The target was a DUF6585 family protein from Actinomycetes, possibly a single domain of it.

Target sequence: MQRAVTDAQLPQALAALQAGHRLVFGELWMTWFEVGSPRKSGPWTQVNQVSISDGRLSVDVVGRWFALTSALVSDIPNFLIFEALATHLSRVHGGSRH

Starting antibody Fv, numbered sequentially along each chain: VH: EVQLVESGGGLVQPGGSLRLSCAASGFTISDYEMHWVRQAPGKGLEWVASIDLEEDSISYADSVKGRFTISADTSKNTAYLQMNSLRAEDTAVYYCARGHIYISGDGYSLFFPYWGQGTLVTVSS VL: DIQMTQSPSSLSASVGDRVTITCRASQSIGNILAWYQQKPGSAPSLLIYSASILQSGVPSRFSGSRSGTDFTLTISSLQPEDFATYYCQQSYSGSPFTFGQGTKVEIK

Backbone model:
């Protein structure tokens, strides 16, 4: 069950995740429990931080010096929705130490 | 759609050389780990070599170290396996595969969700 | 090197049977194990990663579990298309990545 997120409102996207759907943002994807790309994935419990540097979005893991996944912001459809969901889910699952 | 197409297999005598190609489409190989896995006739799977172009790292199985070289040409989106000093025990179908890493509390789990259809290498007198 | 020992080496079962295949690691590897299906003449196809997580598109009749160093692949109700050879694969501590020797499932 996979959905491309092109024009979804943030509440609708959140409800889809809670219903068990996978949301797709170009090459990046997420579910309620996981985030990833075709190369790397992992649970939100391993996510330390979601950051943007030099035009790239990165999803960083706890205790690692490299990103779980990253992509150019220009390559992420609905980037602001992705960033908001990723920040929320990393906090909900306690992957951040904040 | 992700596709991997191996080529370059064939019949070769012991001590000879062969170069395998893995043409990739649907993704850019420089962003991924590429692997070679072989299967001798009627036998199981054996990992051979890996290249991670993003992390600039290469690894080999002990059985092929010093004889095989994995490489890539990003302009052709193609990975290669140069096989030198071939032996009868190198006879196998050679698969190219794209790796995926799942990061958990247990560590890094590497597995292969994408495989080519393989190319047969036969080393015989 | 970490050795993966599969059992049985082959089995025959009827459509609808529950089938279990076991893979034992020579040391602790956590959940760092994948399962593959291979049909004759084809490349392997990923079924399960991280011991128990189903790959996208794999039917729910497939499941995986771990008890210590023993890993189990279960097919809850065997189908005709499940005739194949199954391999486990570990990647604990990086290379070398090792596979079990395979389990051939014949439908009869």
């Amino acid at each position: 069950m996979q959905r491309a997120v092109t024009d979804a409102q943030l509440p609708q996207a959140l409800a889809a995740l809670q219903a068990g759907h996978r949301l797709v943002f170009g090459e990046l994807w997420m579910t309620w429990f996981e985030v990833g790309s075709p190369r790397k994935s992992g649970p939100w419990t391993q996510v330390n931080q979601v950051s943007i540097s030099d035009g790239r979005l990165s999803v960083d893991v706890v205790g690692r010096w490299f990103a779980l996944t990253s992509a150019l912001v220009s390559d992420i459809p609905n980037f602001l929705i992705f960033e908001a969901l990723a920040t929320h889910l990393s906090r909900v699952h306690g992957g951040s130490r904040h | 759609e992700v596709q991997l197409v191996e080529s370059g297999g064939g019949l070769v005598q012991p001590g000879g050389s062969l170069r395998l190609s893995c043409a990739a489409s649907g993704f850019t190989i420089s962003d991924y780990e590429m692997h070679w896995v072989r299967q001798a006739p009627g036998k199981g799977l054996e990992w051979v070599a890996s290249i991670d172009l993003e992390e600039d790292s290469i690894s080999y199985a002990d059985s092929v170290k010093g004889r095989f070289t994995i490489s890539a040409d990003t302009s052709k989106n193609t990975a290669y396996l140069q096989m030198n000093s071939l032996r009868a025990e190198d006879t196998a179908v050679y698969y190219c595969a794209r790796g995926h890493i799942y990061i958990s509390g247990d560590g890094y789990s590497l597995f292969f969700p994408y495989w080519g259809q393989g190319t047969l290498v036969t080393v015989s007198s | 090197d970490i050795q993966m020992t599969q059992s049985p080496s082959s089995l025959s079962a009827s459509v609808g049977d529950r089938v279990t295949i076991t893979c034992r690691a020579s040391q602790s590897i956590g959940n760092i194990l994948a399962w593959y299906q291979q049909k004759p003449g084809s490349a392997p196809s990923l079924l399960i990663y991280s011991a128990s997580i189903l790959q996208s598109g794999v039917p729910s009749r497939f499941s995986g579990s771990r008890s210590g160093t023993d890993f189990t692949l279960t097919i809850s109700s065997l189908q005709p298309e499940d005739f194949a050879t199954y391999y486990c694969q570990q990647s604990y501590s990086g290379s070398p990545f090792t596979f079990g020797q395979g389990t051939k499932v014949e439908i009869k």

All structures and binding changes described here were computed, and none was measured.

The VH I103R+Y108F form of the binder was predicted to grip the target less tightly than the starting sequence, which remained the parent. In CDR-H3, VH Ile103 had hydrogen-bonded backbone to backbone with target Ser41 and rested against Val61 and Leu68. VH Tyr108 had lain against target Arg64 and Phe66, with a hydrogen bond to the arginine. The variant could not be placed reliably. A charge on a nonpolar patch may have been costly, though the lost hydroxyl could also have contributed.

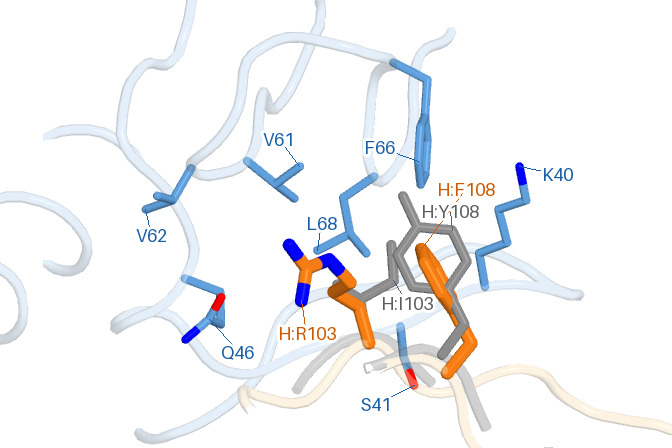
VH I103R+Y108F near target Ser41, Val61, Phe66 and Leu68, with old side chains gray, new ones orange and target residues blue. Each close-up shows one of several predicted models, with close polar atoms joined by dashes; only those that persist from model to model count as bonds in the text.

In terms of predicted binding, VH E33K+G105R left the binder on par with the parent sequence and was not kept. Before and after, VH position 33 in CDR-H1 only grazed target Arg39, as did position 105 in CDR-H3 with target Gln46. A salt bridge appeared between VH Glu55 and Arg39, without evident net benefit.

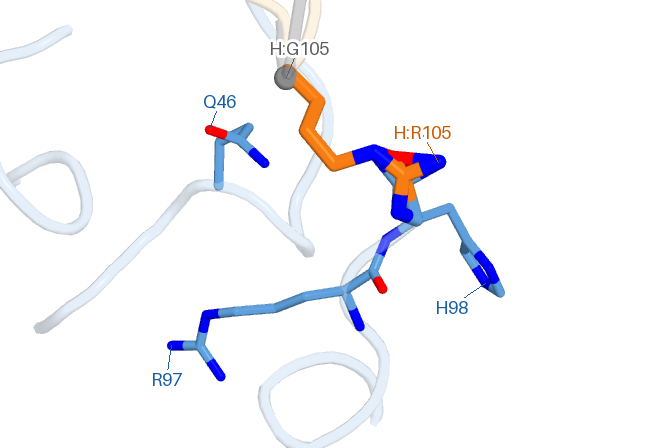
VH G105R near target Gln46, Arg97 and His98.

The VH H100Q+S104R variant underperformed the parent sequence in modelled binding and was dropped. VH His100 had hydrogen-bonded to the backbone of target Pro38, Arg39 and Ser41, bonded further to Ser41, and pressed against Pro38 through Lys40. VH Ser104 had merely brushed target Gln46 and Arg64. No dependable pose emerged. Flexible glutamine may have been a poor replacement for a ring that combines hydrogen bonding with packing, but the added arginine was not tested separately.

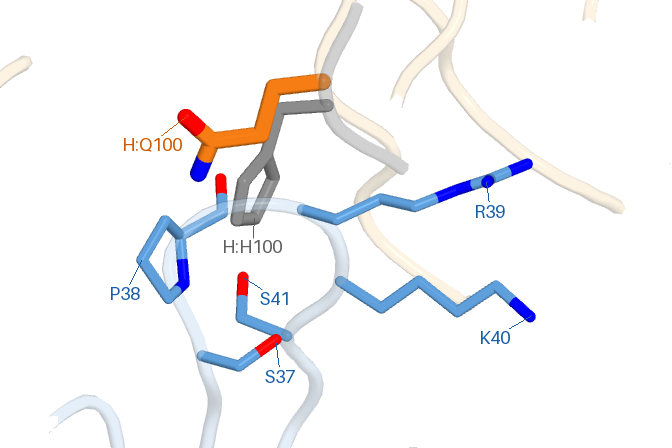
VH H100Q beside target Ser37 through Ser41.

The predicted effect of VH Y32E+S104W was that binding got neither stronger nor weaker, so the parent stood. VH Tyr32 had packed against target Pro38 and Arg39, whereas glutamate scarcely reached Arg39. The tryptophan only skimmed target Arg64. Elsewhere, VH Glu33 gained a salt bridge to Arg39, VH Tyr102 a hydrogen bond to target Glu34, and VH Ile103 contact with target Phe66. These gains may have offset the lost aromatic packing.

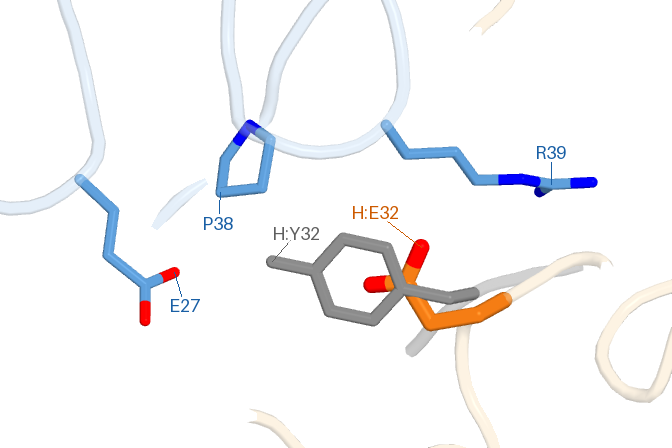
VH Y32E near target Glu27, Pro38 and Arg39.

The VH G99F+I101P form was expected to hold the target less tightly and was set aside. VH Gly99 had made no lasting contact, but VH Ile101 had paired its backbone with target Arg39 and Ser41 while leaning on Lys40. The variant's position on the target was uncertain. Proline lacks an amide hydrogen and could have interrupted this pairing, while phenylalanine might have crowded the loop.

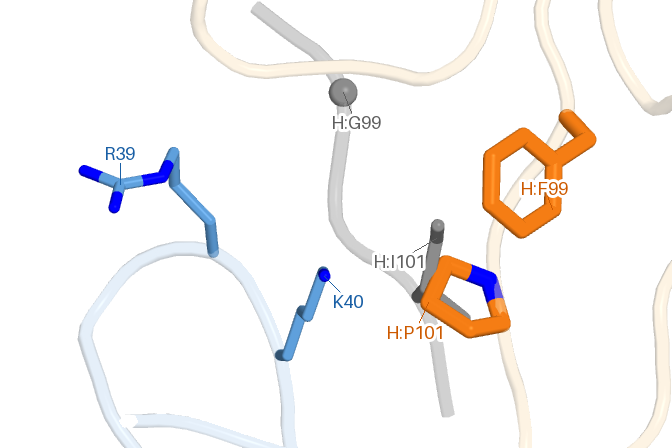
VH G99F+I101P near target Arg39 and Lys40.

For target binding, VH E54D+I103D made the binder inferior to the parent sequence in the model, and it was discarded. VH Glu54, in CDR-H2, had packed against target Arg39 and formed a salt bridge with it. No convincing complex was obtained for the variant. Aspartate shortened the reach of that acid and also put a charge where VH Ile103 had met target Val61 and Leu68. Both charges tried at position 103 had now accompanied a decline, suggesting a need for a nonpolar side chain.

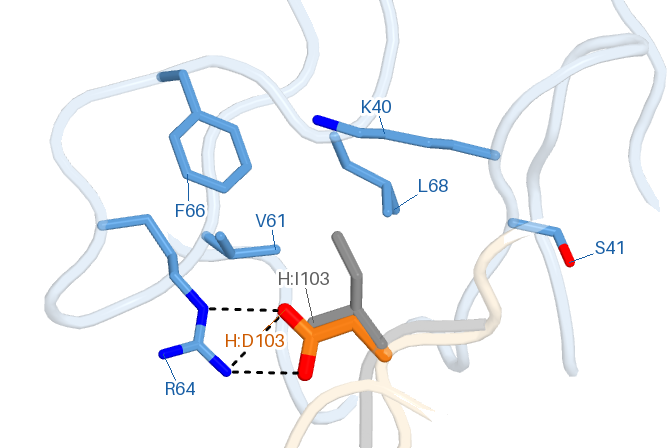
VH I103D near target Ser41, Val61, Phe66 and Leu68.

The VH D31H+G105K variant's computed binding outperformed that of the parent sequence, and it became the new parent. VH His31 kept the hydrogen bond that Asp31 had made to target Arg39, as a bond made through the backbone can survive a change of side chain. VH Lys105, like glycine, hardly met target Gln46. The contacts did not explain the gain.

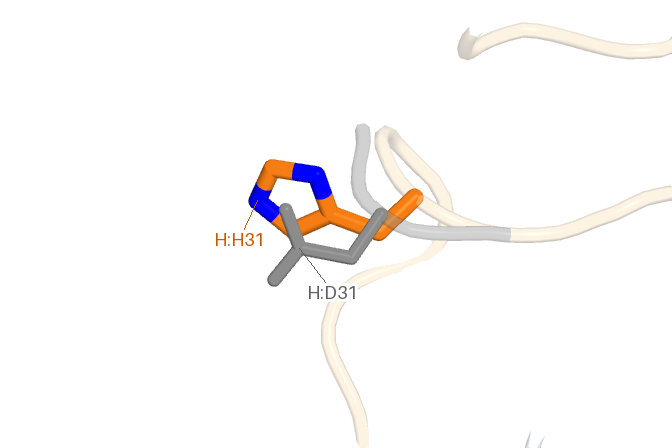
VH D31H, with no target residue close enough to be drawn.

The expected effect of VH Y102M + VL I53V was that binding got much weaker, and neither substitution was kept. VH Tyr102 had covered target Ser41, Gly42 and Pro43, while VL Ile53 in CDR-L2 had only marginal contact with target Glu34. The variant had no well-defined binding mode. Glycine and proline offer a surface suited to a flat ring, which methionine plausibly covered less well, although the VL change could have shared responsibility.

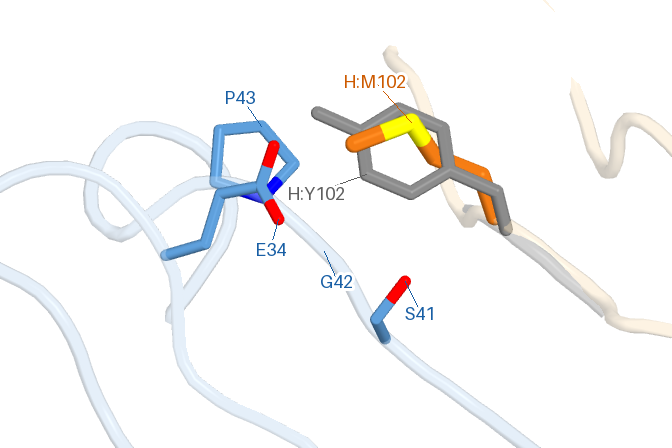
VH Y102M beside target Glu34, Ser41, Gly42 and Pro43.

The VH H100E+I101D form was modelled as gripping the target more loosely, leaving the parent unchanged. The substitutions removed the hydrogen-bonding ring of VH His100 and the packing of VH Ile101 against target Lys40, and the resulting pose was unreliable. Acids might seem a natural match for target Arg39 and Lys40. Here, however, the parent relied on backbone bonds and close packing, which carboxylates probably supported poorly.

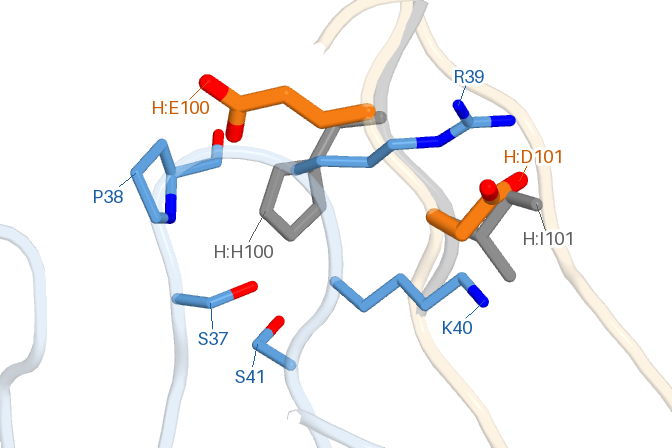
VH H100E+I101D beside target Ser37 through Ser41.

Judged by predicted binding, VH Y102G + VL Y49G put the binder below the parent sequence, and it was not pursued. One substitution stripped the ring from target Ser41, Gly42 and Pro43. The other removed a hydrogen bond between the framework residue VL Tyr49 and target Glu34. With no trustworthy structure for the variant, the two losses could not be separated, and the added flexibility of glycine may also have mattered.

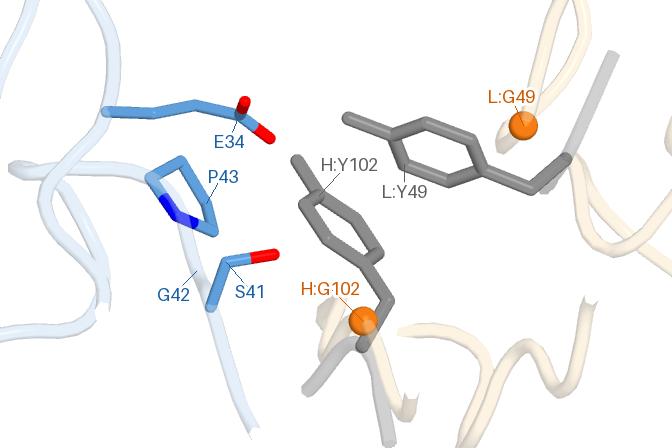
VH Y102G + VL Y49G near target Glu34, Ser41, Gly42 and Pro43.

The VH Y32F variant surpassed the parent sequence in predicted binding and replaced it. Phenylalanine packed against target Pro38 and Arg39 just as tyrosine had. Because this substitution came alone, the gain could be assigned to removing the hydroxyl. That group had made no hydrogen bond to the target, so it may have been shedding water on binding without compensation.

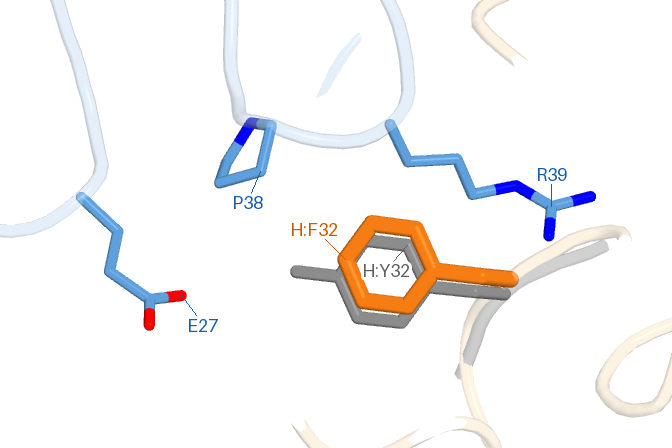
VH Y32F near target Glu27, Pro38 and Arg39.

The computed effect of VH S104T+Y108D was that binding got much stronger, and both substitutions were carried forward. Where VH Ser104 had been at the fringe of target Gln46 and Arg64, Thr104 made a backbone hydrogen bond to Arg64. VH Asp108 exchanged the tyrosine's packing on Arg64 and Phe66 for a salt bridge to Arg64. The pair improved despite the loss of the salt bridge between VH Glu54 and target Arg39. Engaging Arg64 from both positions was a plausible cause, with branched threonine perhaps steadying the loop.

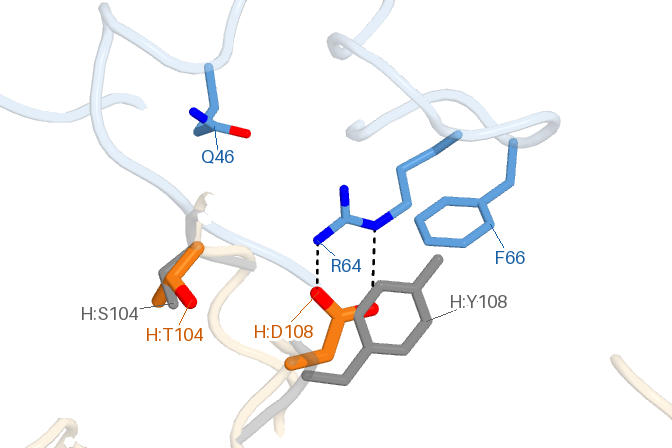
VH S104T+Y108D near target Gln46, Arg64 and Phe66.

The VH Y102P form was predicted to grip the target far less tightly and was rejected. In place of the tyrosine's spread across target Ser41, Gly42 and Pro43, proline made only glancing contact with Ser41. VH Arg98 lost its hydrogen bond to the backbone of target Pro38, and VH Ile103 lost contact with target Val61. VH His100 gained packing on Ser41 but lost its bond to that residue's backbone. This single substitution thus appeared both to remove a contact surface and to distort the surrounding loop.

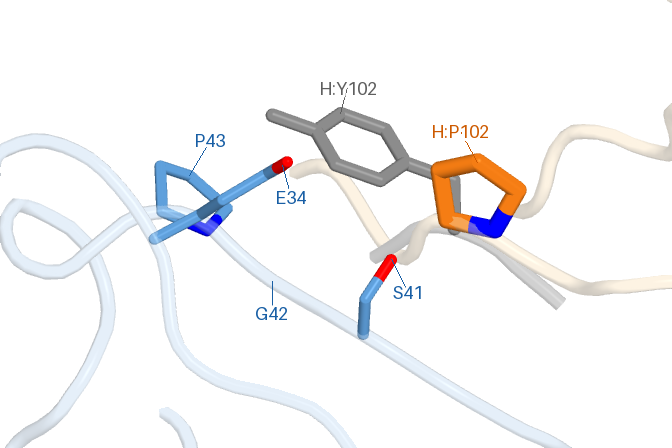
VH Y102P beside target Glu34, Ser41, Gly42 and Pro43.

In terms of modelled binding, VH G99V + VL Y49N made the binder superior to the parent sequence, which it succeeded. Neither new residue contacted the target consistently, so the hydrogen bond from VL Tyr49 to target Glu34 was gone. VH Tyr102 now packed against Glu34, while VH Glu54 stopped packing against target Arg39. Valine may have stiffened CDR-H3, but the contacts gave no clear explanation.

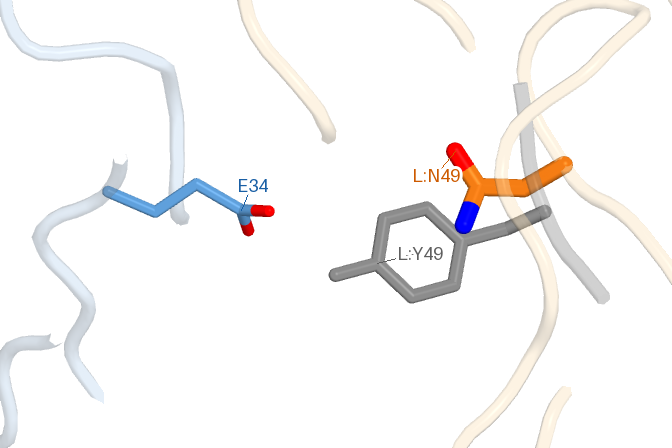
VL Y49N near target Glu34.

The VL G30Y+I32L variant's expected binding paralleled that of the parent sequence, and it was not adopted. Neither CDR-L1 position had a persistent contact with the target before or after, so even a new aromatic ring apparently found nothing to engage.

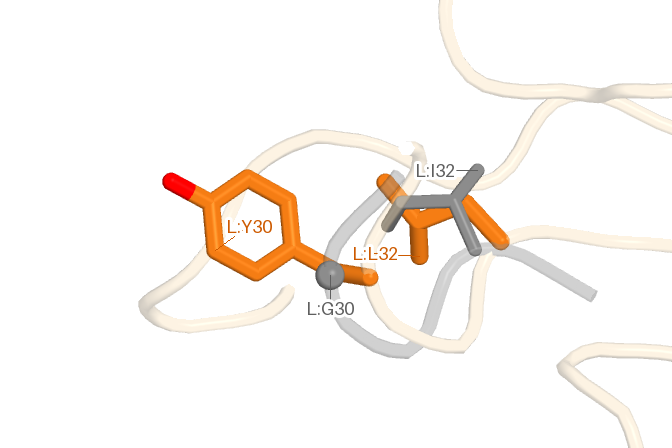
VL G30Y+I32L, with no target residue near enough to be shown.

The predicted effect of VH H100P+D108Y was that binding got far weaker, and the parent was retained. VH His100 had hydrogen-bonded to target Pro38 and Ser41 and packed against Arg39 and Lys40, while VH Asp108 had supplied the salt bridge to target Arg64. Proline can donate no hydrogen bond and tyrosine carries no charge, so two anchors were probably lost together. The model found no credible arrangement for this complex.

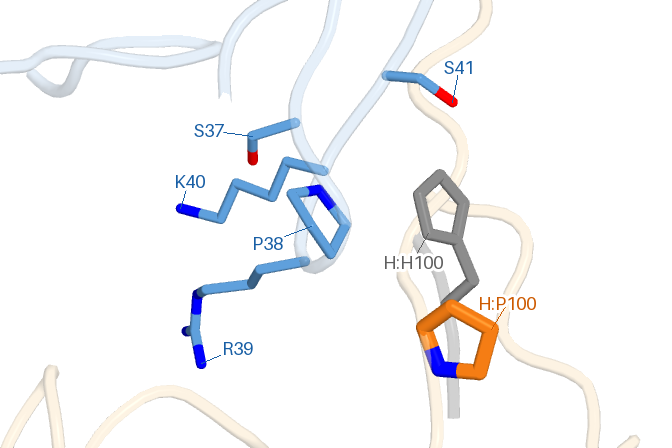
VH H100P beside target Ser37 through Ser41.

The VH E54D+E55M form was computed to grip the target about as tightly as the parent sequence and was not kept. By now VH Glu54 was only loosely in touch with target Arg39, and aspartate behaved alike. VH Met55 packed against target Trp65, where glutamate had just brushed Trp65 and Arg39. The new contact suited an aromatic partner but brought no apparent advantage.

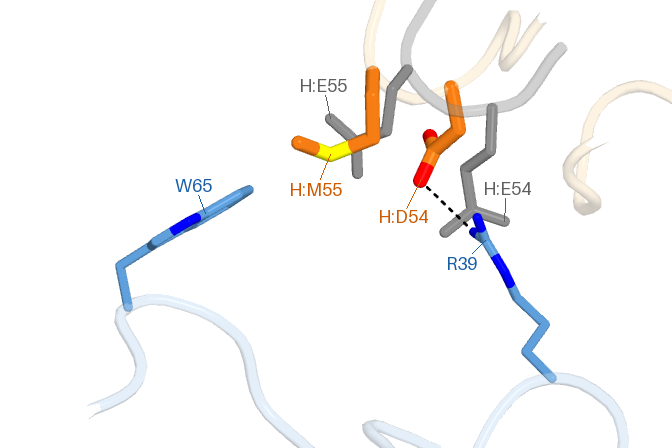
VH E54D+E55M near target Arg39 and Trp65.

The best design overall carried VH D31H+Y32F+G99V+S104T+G105K+Y108D + VL Y49N. Its predicted binding was far better than that of the starting sequence, and its interface was modelled with confidence.

Final sequence: VH: EVQLVESGGGLVQPGGSLRLSCAASGFTISHFEMHWVRQAPGKGLEWVASIDLEEDSISYADSVKGRFTISADTSKNTAYLQMNSLRAEDTAVYYCARVHIYITKDGDSLFFPYWGQGTLVTVSS VL: DIQMTQSPSSLSASVGDRVTITCRASQSIGNILAWYQQKPGSAPSLLINSASILQSGVPSRFSGSRSGTDFTLTISSLQPEDFATYYCQQSYSGSPFTFGQGTKVEIK

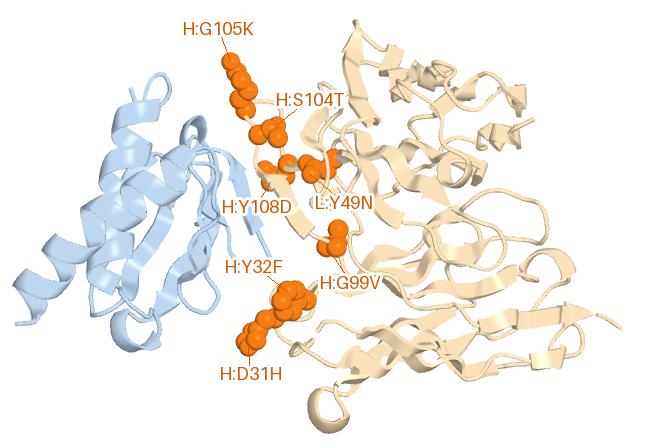
The whole final complex, with the target pale blue, the binder pale orange and the side chains that differ from the start as orange spheres.

The predictions favored a binder whose CDR-H3 ran along target Pro38 through Pro43, pairing its backbone with Arg39 and Ser41 through VH Ile101 and Ile103. They favored histidine at VH 100 for hydrogen bonding and packing, an aromatic ring at VH 102 over target Gly42 and Pro43, and nonpolar side chains at VH 101 against target Lys40 and at VH 103 against target Val61, Phe66 and Leu68. Around target Pro38 and Arg39, phenylalanine was preferred at VH 32, supported by a salt bridge from VH Asp52 and hydrogen bonds from VH Arg98 and the backbone of VH His31. Target Arg64 was best served by VH Thr104 together with an acid at VH 108.

The predictions argued against proline at VH 100 through 102, acids at VH 100 and 101, either charge at VH 103, and loss of the ring at VH 102, although most of this evidence came from paired substitutions. The changes tried in CDR-L1 and at VH Glu55 offered little, and the hydrogen bond from VL Tyr49 to target Glu34 appeared dispensable.